Designing a minibinder for an Acinetobacter pentapeptide repeat protein

The target is a pentapeptide repeat-containing protein from Acinetobacter. Its binding site spans loops, strands and helices, mixing charged side chains with aromatic and other nonpolar ones.

Target sequence: MTQKFEIKNRFTEEVLFTCDVPEGMESGMIARHAAEAAIAAGANLRDANLRDANLRDANLRDANLRDANLYGASLYGASLRDAKAAPLVVYGLRWDVIISGLGKMRIGCQEHAVADWKSFDDARITRMDSEALEFWNQHKSMLLNMCDSYVHPAEETGNDSE

Starting sequence of the 84-residue binder: MKFTKEEKKEILKKFENAKPEEGLKYIEEIRKGEFEKLDRESLHFMEEFVIFVRRKFEEEGKLTPENAEKLNELTIELGKLKRR

Here is the predicted structure of the unmutated complex.
């Protein structure tokens, strides 16, 4: 019996794309297979739930990844050439950082609006993790500058400006 | 404690058209039942649900500093628990 895999909207669980899983494929490789198949088929992956996806070496060229959930995902070696609204991902720090370009930043398990990150005092940062304040003090200037520079244009929706 | 796949779908469907205040109240009722008892996958679901509720507040023009702060504290707590 052929196993199927569904890529779903992160908020509504609407199915965005369905593909067959090749027999014998390691479970850790299924998400990459599905994502590449979706892009090859022209599917739109905005708001996709790609949490924890292994996307190493994935061909994601031309993908629309606007506000996709990439928490815990690996993008090492992935091609994002000409992708629409791709996140900016920072590796090499104590926690991985994902900057959506839509006014949100995730650091490890903490996803907040950029405006909120700018407003958080030391006590709030410290409650996130015993090592969070040291990390924040060391990197916040760089990370917030990246947030200010990496911004995607708003989409038009027919009821503009919202 | 864990939410089954079907329970997650029922929760999302129930609150898709509800006022965002109802979603926030529901999250806080679950918090009283102790987030600490949720397994990792249920903590991920609750994190996404908090984000969903925040998005509803934004879309309806109802996000105030007060309810934004409540949502931020919930996100901080859930993120911290996922690292235990």
């Amino acid at each position: 019996m052929t196993q199927k895999f569904e890529i779903k909207n992160r908020f509504t669980e609407e199915v965005l794309f369905t593909c067959d899983v090749p027999e014998g494929m390691e479970s850790g490789m299924i998400a990459r297979h599905a994502a590449e198949a979706a892009i090859a088929a022209g599917a739109n992956l905005r708001d996709a739930n790609l949490r924890d996806a292994n996307l190493r070496d994935a061909n994601l060229r031309d993908a629309n990844l606007r506000d996709a959930n990439l928490y815990g995902a690996s993008l090492y070696g992935a091609s994002l050439r000409d992708a629409k609204a791709a996140p900016l991902v920072v590796y090499g720090l104590r926690w991985d950082v994902i900057i959506s370009g839509l006014g949100k930043m995730r650091i490890g398990c903490q996803e907040h609006a950029v405006a909120d990150w700018k407003s958080f005092d030391d006590a709030r940062i410290t409650r996130m993790d015993s090592e969070a304040l040291e990390f924040w003090n060391q990197h916040k200037s760089m990370l917030l500058n990246m947030c200010d520079s990496y911004v995607h244009p708003a989409e038009e929706t027919g009821n503009d400006s919202e | 404690m864990k939410f089954t796949k079907e329970e997650k779908k029922e929760i999302l469907k129930k609150f898709e058209n509800a006022k965002p205040e109802e979603g926030l109240k529901y999250i806080e009722e679950i918090r009283k039942g102790e987030f600490e008892k949720l397994d990792r996958e249920s903590l991920h679901f609750m994190e996404e649900f908090v984000i969903f509720v925040r998005r509803k507040f934004e879309e309806e023009g109802k996000l105030t500093p007060e309810n934004a702060e409540k949502l931020n504290e919930l996100t901080i707590e859930l993120g911290k628990l996922k690292r235990r």

The binder meets this site mainly through helices 3 and 4. Every structure and outcome here comes from prediction, with nothing measured. Each trial mutates the parent sequence, meaning the best design so far, and is judged against it.

Trial 1 makes E47D in helix 3, shortening a glutamate that forms a salt bridge with target R106. The modelled interface improves. Aspartate keeps the bridge, and binder E48 now pairs with R106 too, although binder H44 loses its hydrogen bond to target R51. The shorter side chain may let the neighboring acids share the arginine. E47D is carried forward.

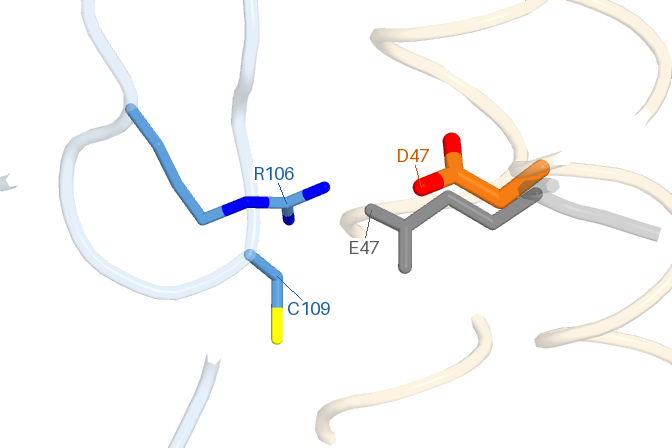
E47D beside target R106 and C109, with the old side chain gray, the new one orange and target residues blue. In every panel, a dashed line is a polar contact in that particular model; the description keeps to bonds found in a majority of the models.

Trial 2 combines E69R and R83Y in helix 4. E69 pairs with target R124, while R83 lies against target W95 and C109 and bridges to D129. The pair is predicted to be strongly deleterious, and no reliable binding pose emerges. Placing an arginine opposite R124 plausibly causes repulsion, but the tyrosine may contribute.

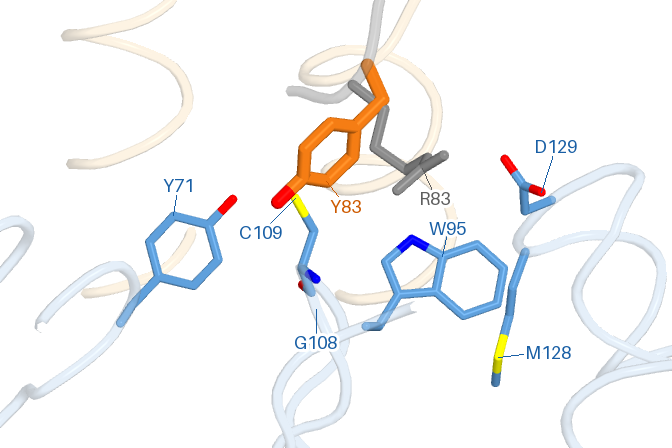
R83Y laid onto the parent's pose, near target W95, C109 and D129.

Trial 3 introduces D47M and E48D. Both original acids pair with target R106, and E48 also bridges to target R10 and hydrogen-bonds to N69. The modelled interface deteriorates. M47 rests against target C109, and D48 retains only its bridge to R10. Leaving R106 without an acidic partner is a likely cause, though the two mutations are not separated here.

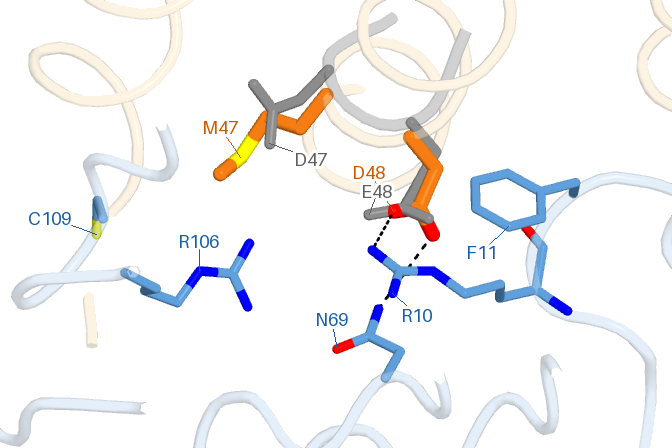
D47M and E48D with target R10, N69, R106 and C109.

Trial 4 tests H44F and I76F. H44, in helix 3, contacts target R51 and Y71. I76, in helix 4, sits among target H112, R124 and M128, with a backbone hydrogen bond to Q110. The predicted effect is severely deleterious, leaving the binder's placement uncertain. Either phenyl ring could be a poor fit for the space available.

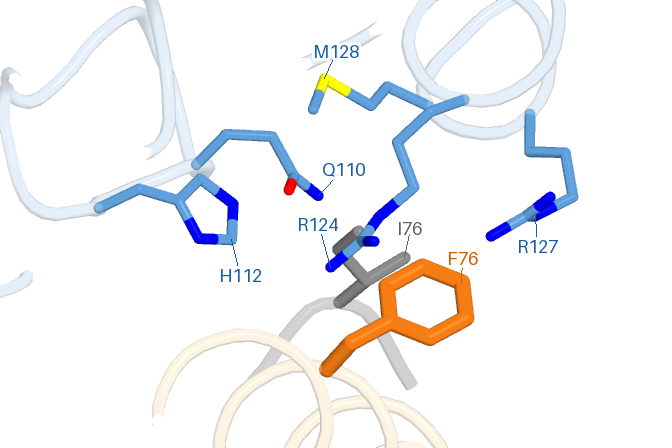
I76F among target Q110, H112, R124 and M128.

Trial 5 pairs E73M with K80L in helix 4. E73 forms salt bridges with target R124 and R127, whereas K80 only grazes target Q110, R127 and M128. The modelled interface deteriorates sharply, and new contacts cannot be assigned. Removing the acid that faces the arginines is a reasonable explanation, but an effect of K80L cannot be excluded.

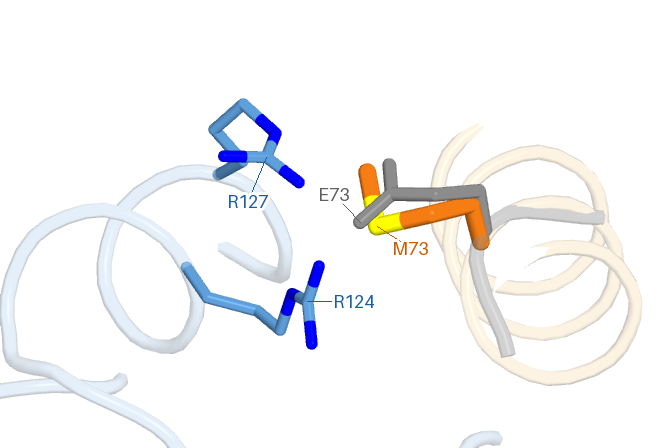
E73M superimposed on the parent's pose, with target R124 and R127.

Trial 6 makes N72K in helix 4, where the asparagine hydrogen-bonds to target D116 and lies against F120. This is predicted to be highly deleterious, with no dependable pose. Although lysine could in principle pair with D116, the position seems to suit a compact, neutral amide better than a long cation.

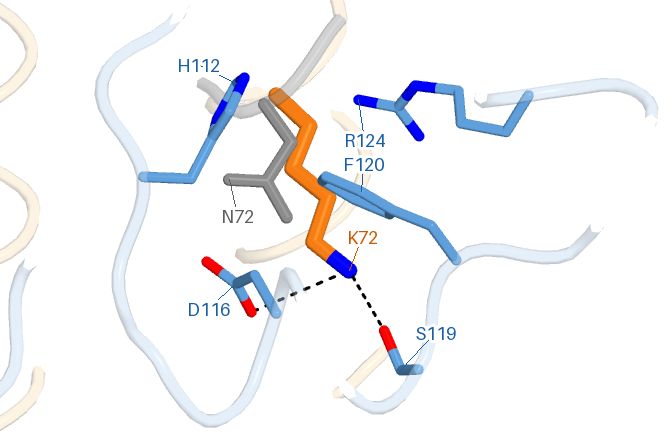
N72K near target H112, D116, F120 and R124.

Trial 7 tests R83K, replacing the arginine that touches target W95 and C109 and pairs with D129. The mutation is predicted to be neutral and is not retained. Lysine makes no persistent contact, and binder E48 loses its bridge to target R106. This suggests that the arginine's contacts add little overall.

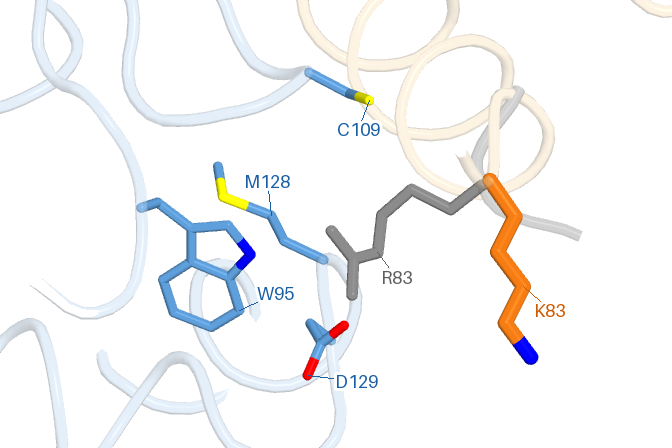
R83K with target W95, C109, M128 and D129.

Trial 8 introduces R54H in helix 3, at a salt bridge to target D116. The modelled interface deteriorates greatly, and the binder has no well-defined position. Histidine is shorter than arginine and mostly uncharged at neutral pH, so it probably cannot sustain the bridge.

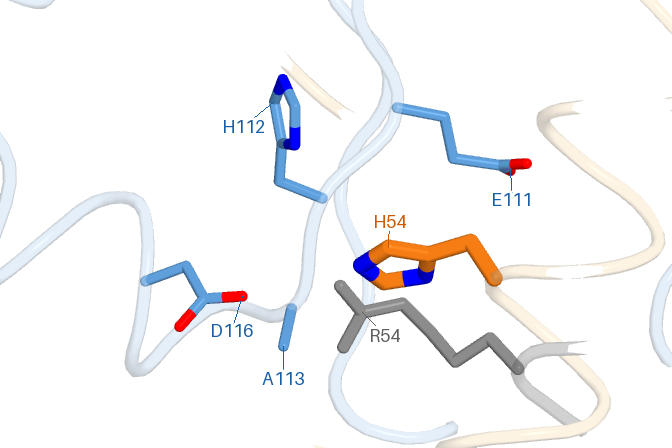
R54H beside target E111, H112, A113 and D116.

Trial 9 makes I76S, changing the isoleucine that nestles against target H112, R124 and M128. Serine is predicted to be strongly deleterious, and no trustworthy arrangement of the complex results. A small polar group presumably leaves bare the surface that the branched hydrocarbon covers.

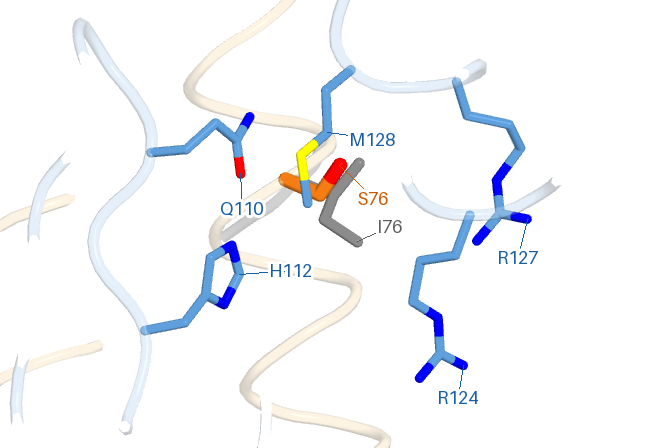
I76S placed in the parent's pose, among target Q110, H112, R124 and M128.

Trial 10 combines F49L with R83K. F49, in helix 3, has no consistent target contact, while R83 meets target W95, C109 and D129. Together they are predicted to be beneficial, and both enter the parent sequence. L49 likewise lacks a lasting contact, and K83 here touches C109 and bridges to D129. Since R83K alone is neutral, the gain appears to require F49L. The contacts do not explain why, though altered packing within the binder is possible.

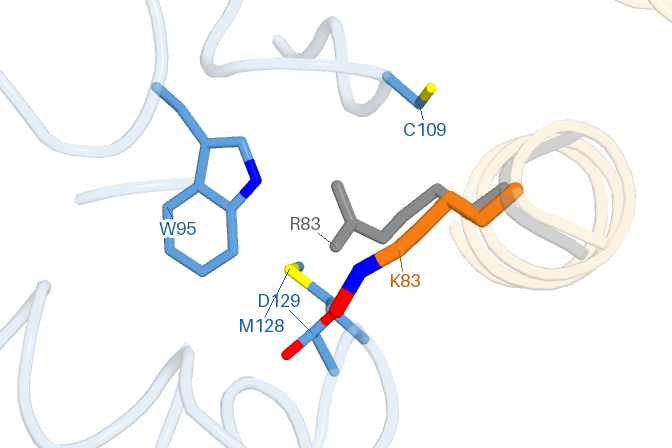
R83K near target W95, C109, M128 and D129.

Trial 11 makes K83A, removing the lysine side chain that reaches target C109 and D129. The modelled interface improves, and the mutation is kept. Alanine merely brushes C109, so the salt bridge appears dispensable. Its preference for helices, or the removal of a flexible charged group, may outweigh the lost contact.

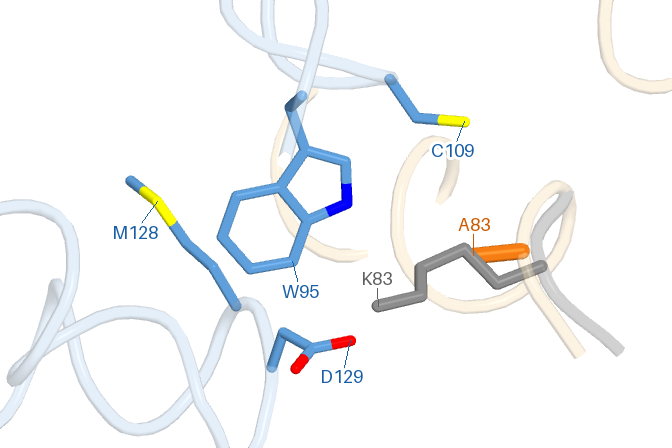
K83A with target W95, C109, M128 and D129.

Trial 12 tests K82I in helix 4. The lysine lies against target C109, close to the like charge of target R106. The change is predicted to be severely deleterious, with no reliable pose. Any relief of repulsion is apparently outweighed, perhaps because the β-branched isoleucine fits less well than a slender, flexible lysine.

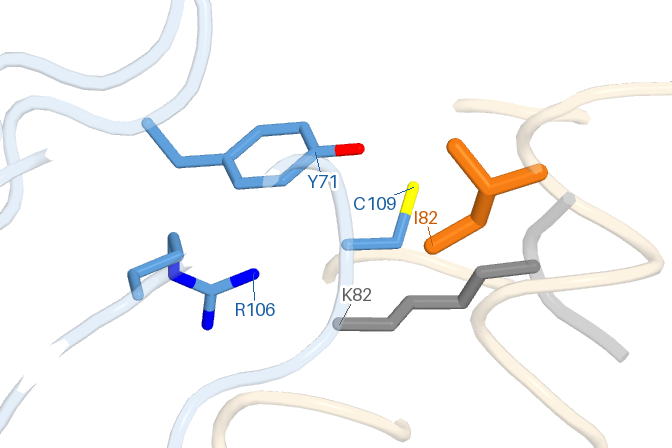
K82I beside target Y71, R106 and C109.

Trial 13 introduces T75N in helix 4, where threonine rests on target H112. The modelled interface deteriorates markedly. Asparagine only skims target Q110, E111 and H112. Binder D47 and E48 lose their bridges to target R106, as does binder K8 to target E13. New contacts, including a bridge from binder R40 to target D52, do not compensate. Such scattered changes suggest that threonine helps set how the whole binder sits.

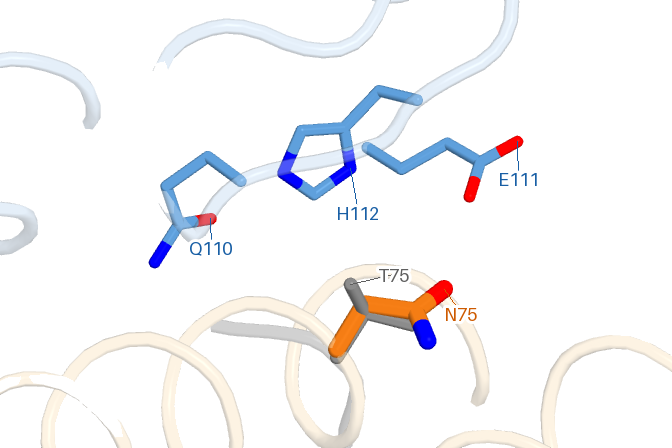
T75N with target Q110, E111 and H112.

Trial 14 makes E48D alone. The glutamate bridges to target R10 and R106, near the like charge of E111. Shortening it is predicted to be deleterious. D48 keeps the bridge to R10 and touches target F11, but neither it nor binder D47 now pairs with R106, and binder I51 loses contact with target E111. Glutamate's reach seems necessary to span the arginines, which may also account for part of trial 3.

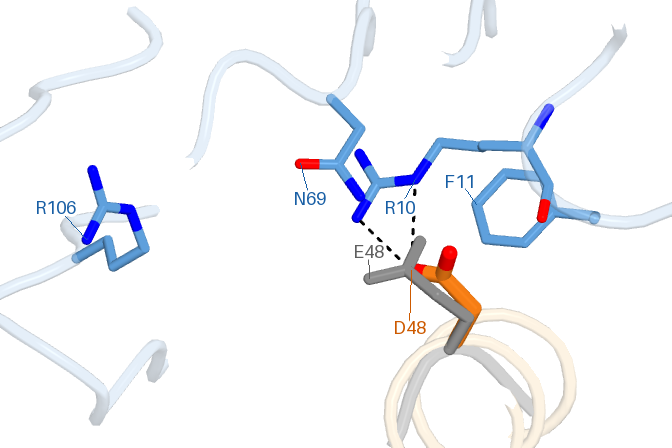
E48D among target R10, F11, N69 and R106.

Trial 15 tests E34R, reversing a charge in a binder loop that has no regular contact with the target. The modelled interface is essentially unchanged in quality, and the parent sequence stands. Arginine finds no steady partner either, although binder H44 regains its hydrogen bond to target R51. The loop is probably too distant to matter much.

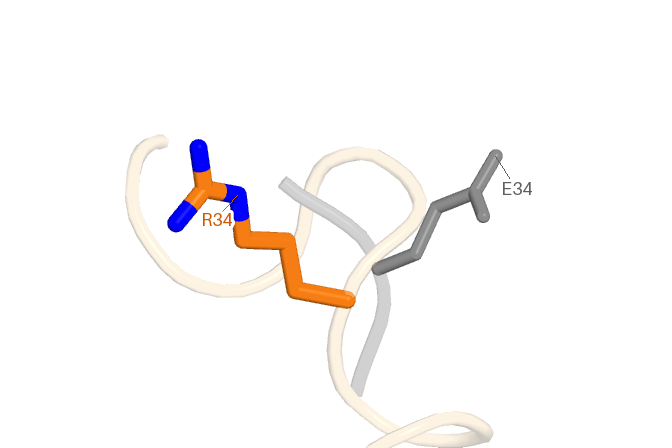
E34R, with no target residue near enough to be drawn.

Trial 16 combines I76M and G79D in helix 4. I76 contacts target Q110, H112, R124 and M128, while G79 lightly touches target C109 and Q110. The combination is predicted to be highly deleterious, and the binder cannot be placed with confidence. Methionine may fit less snugly than isoleucine, or aspartate may crowd a close approach that glycine permits.

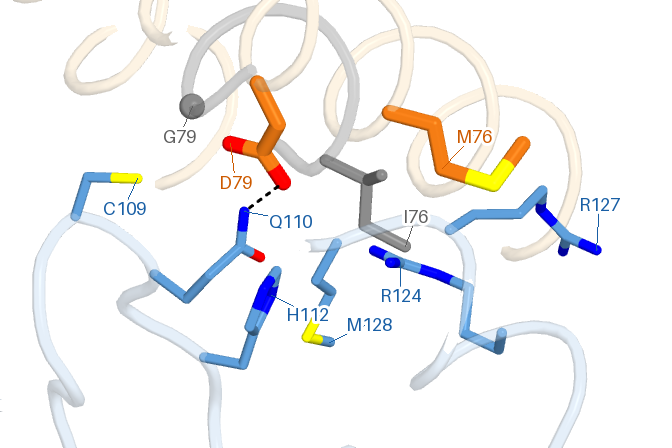
I76M and G79D with target C109, Q110, H112, R124 and M128.

The best design of the series is that of trial 11, carrying E47D, F49L and alanine in place of the original R83. It ranks far above the start, and its interface is predicted with confidence.

Final sequence: MKFTKEEKKEILKKFENAKPEEGLKYIEEIRKGEFEKLDRESLHFMDELVIFVRRKFEEEGKLTPENAEKLNELTIELGKLKAR

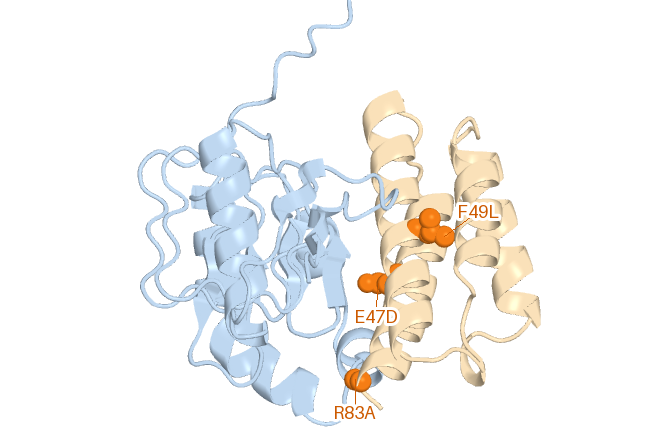
The final complex, with the target pale blue, the binder pale orange and side chains that differ from the start as orange spheres.

Against this target, the predictions favor complementary charges of suitable length. On binder helix 3, that means aspartate at 47 and glutamate at 48 for target R106, with the glutamate also reaching R10, and arginine at 54 for target D116. Binder I51 and F52 cover target F11, binder E41 pairs with target R51, and binder R55 with target D47 and D67, though these positions are untested. On helix 4, the predictions favor a compact amide at 72 for target D116, threonine at 75 against target H112, isoleucine at 76 against target H112, R124 and M128, and lysine at 82. Glutamates at 69 and 73 complement the target's R124 and R127 patch, although their support comes only from paired mutations. Leucine at 49 and alanine at 83 are preferred despite little target contact. The predictions argue against shortening binder E48 or R54, putting a long cation at 72, reshaping the side chains at 75 and 76, or assuming that every salt bridge must be kept and every like-charge pair removed.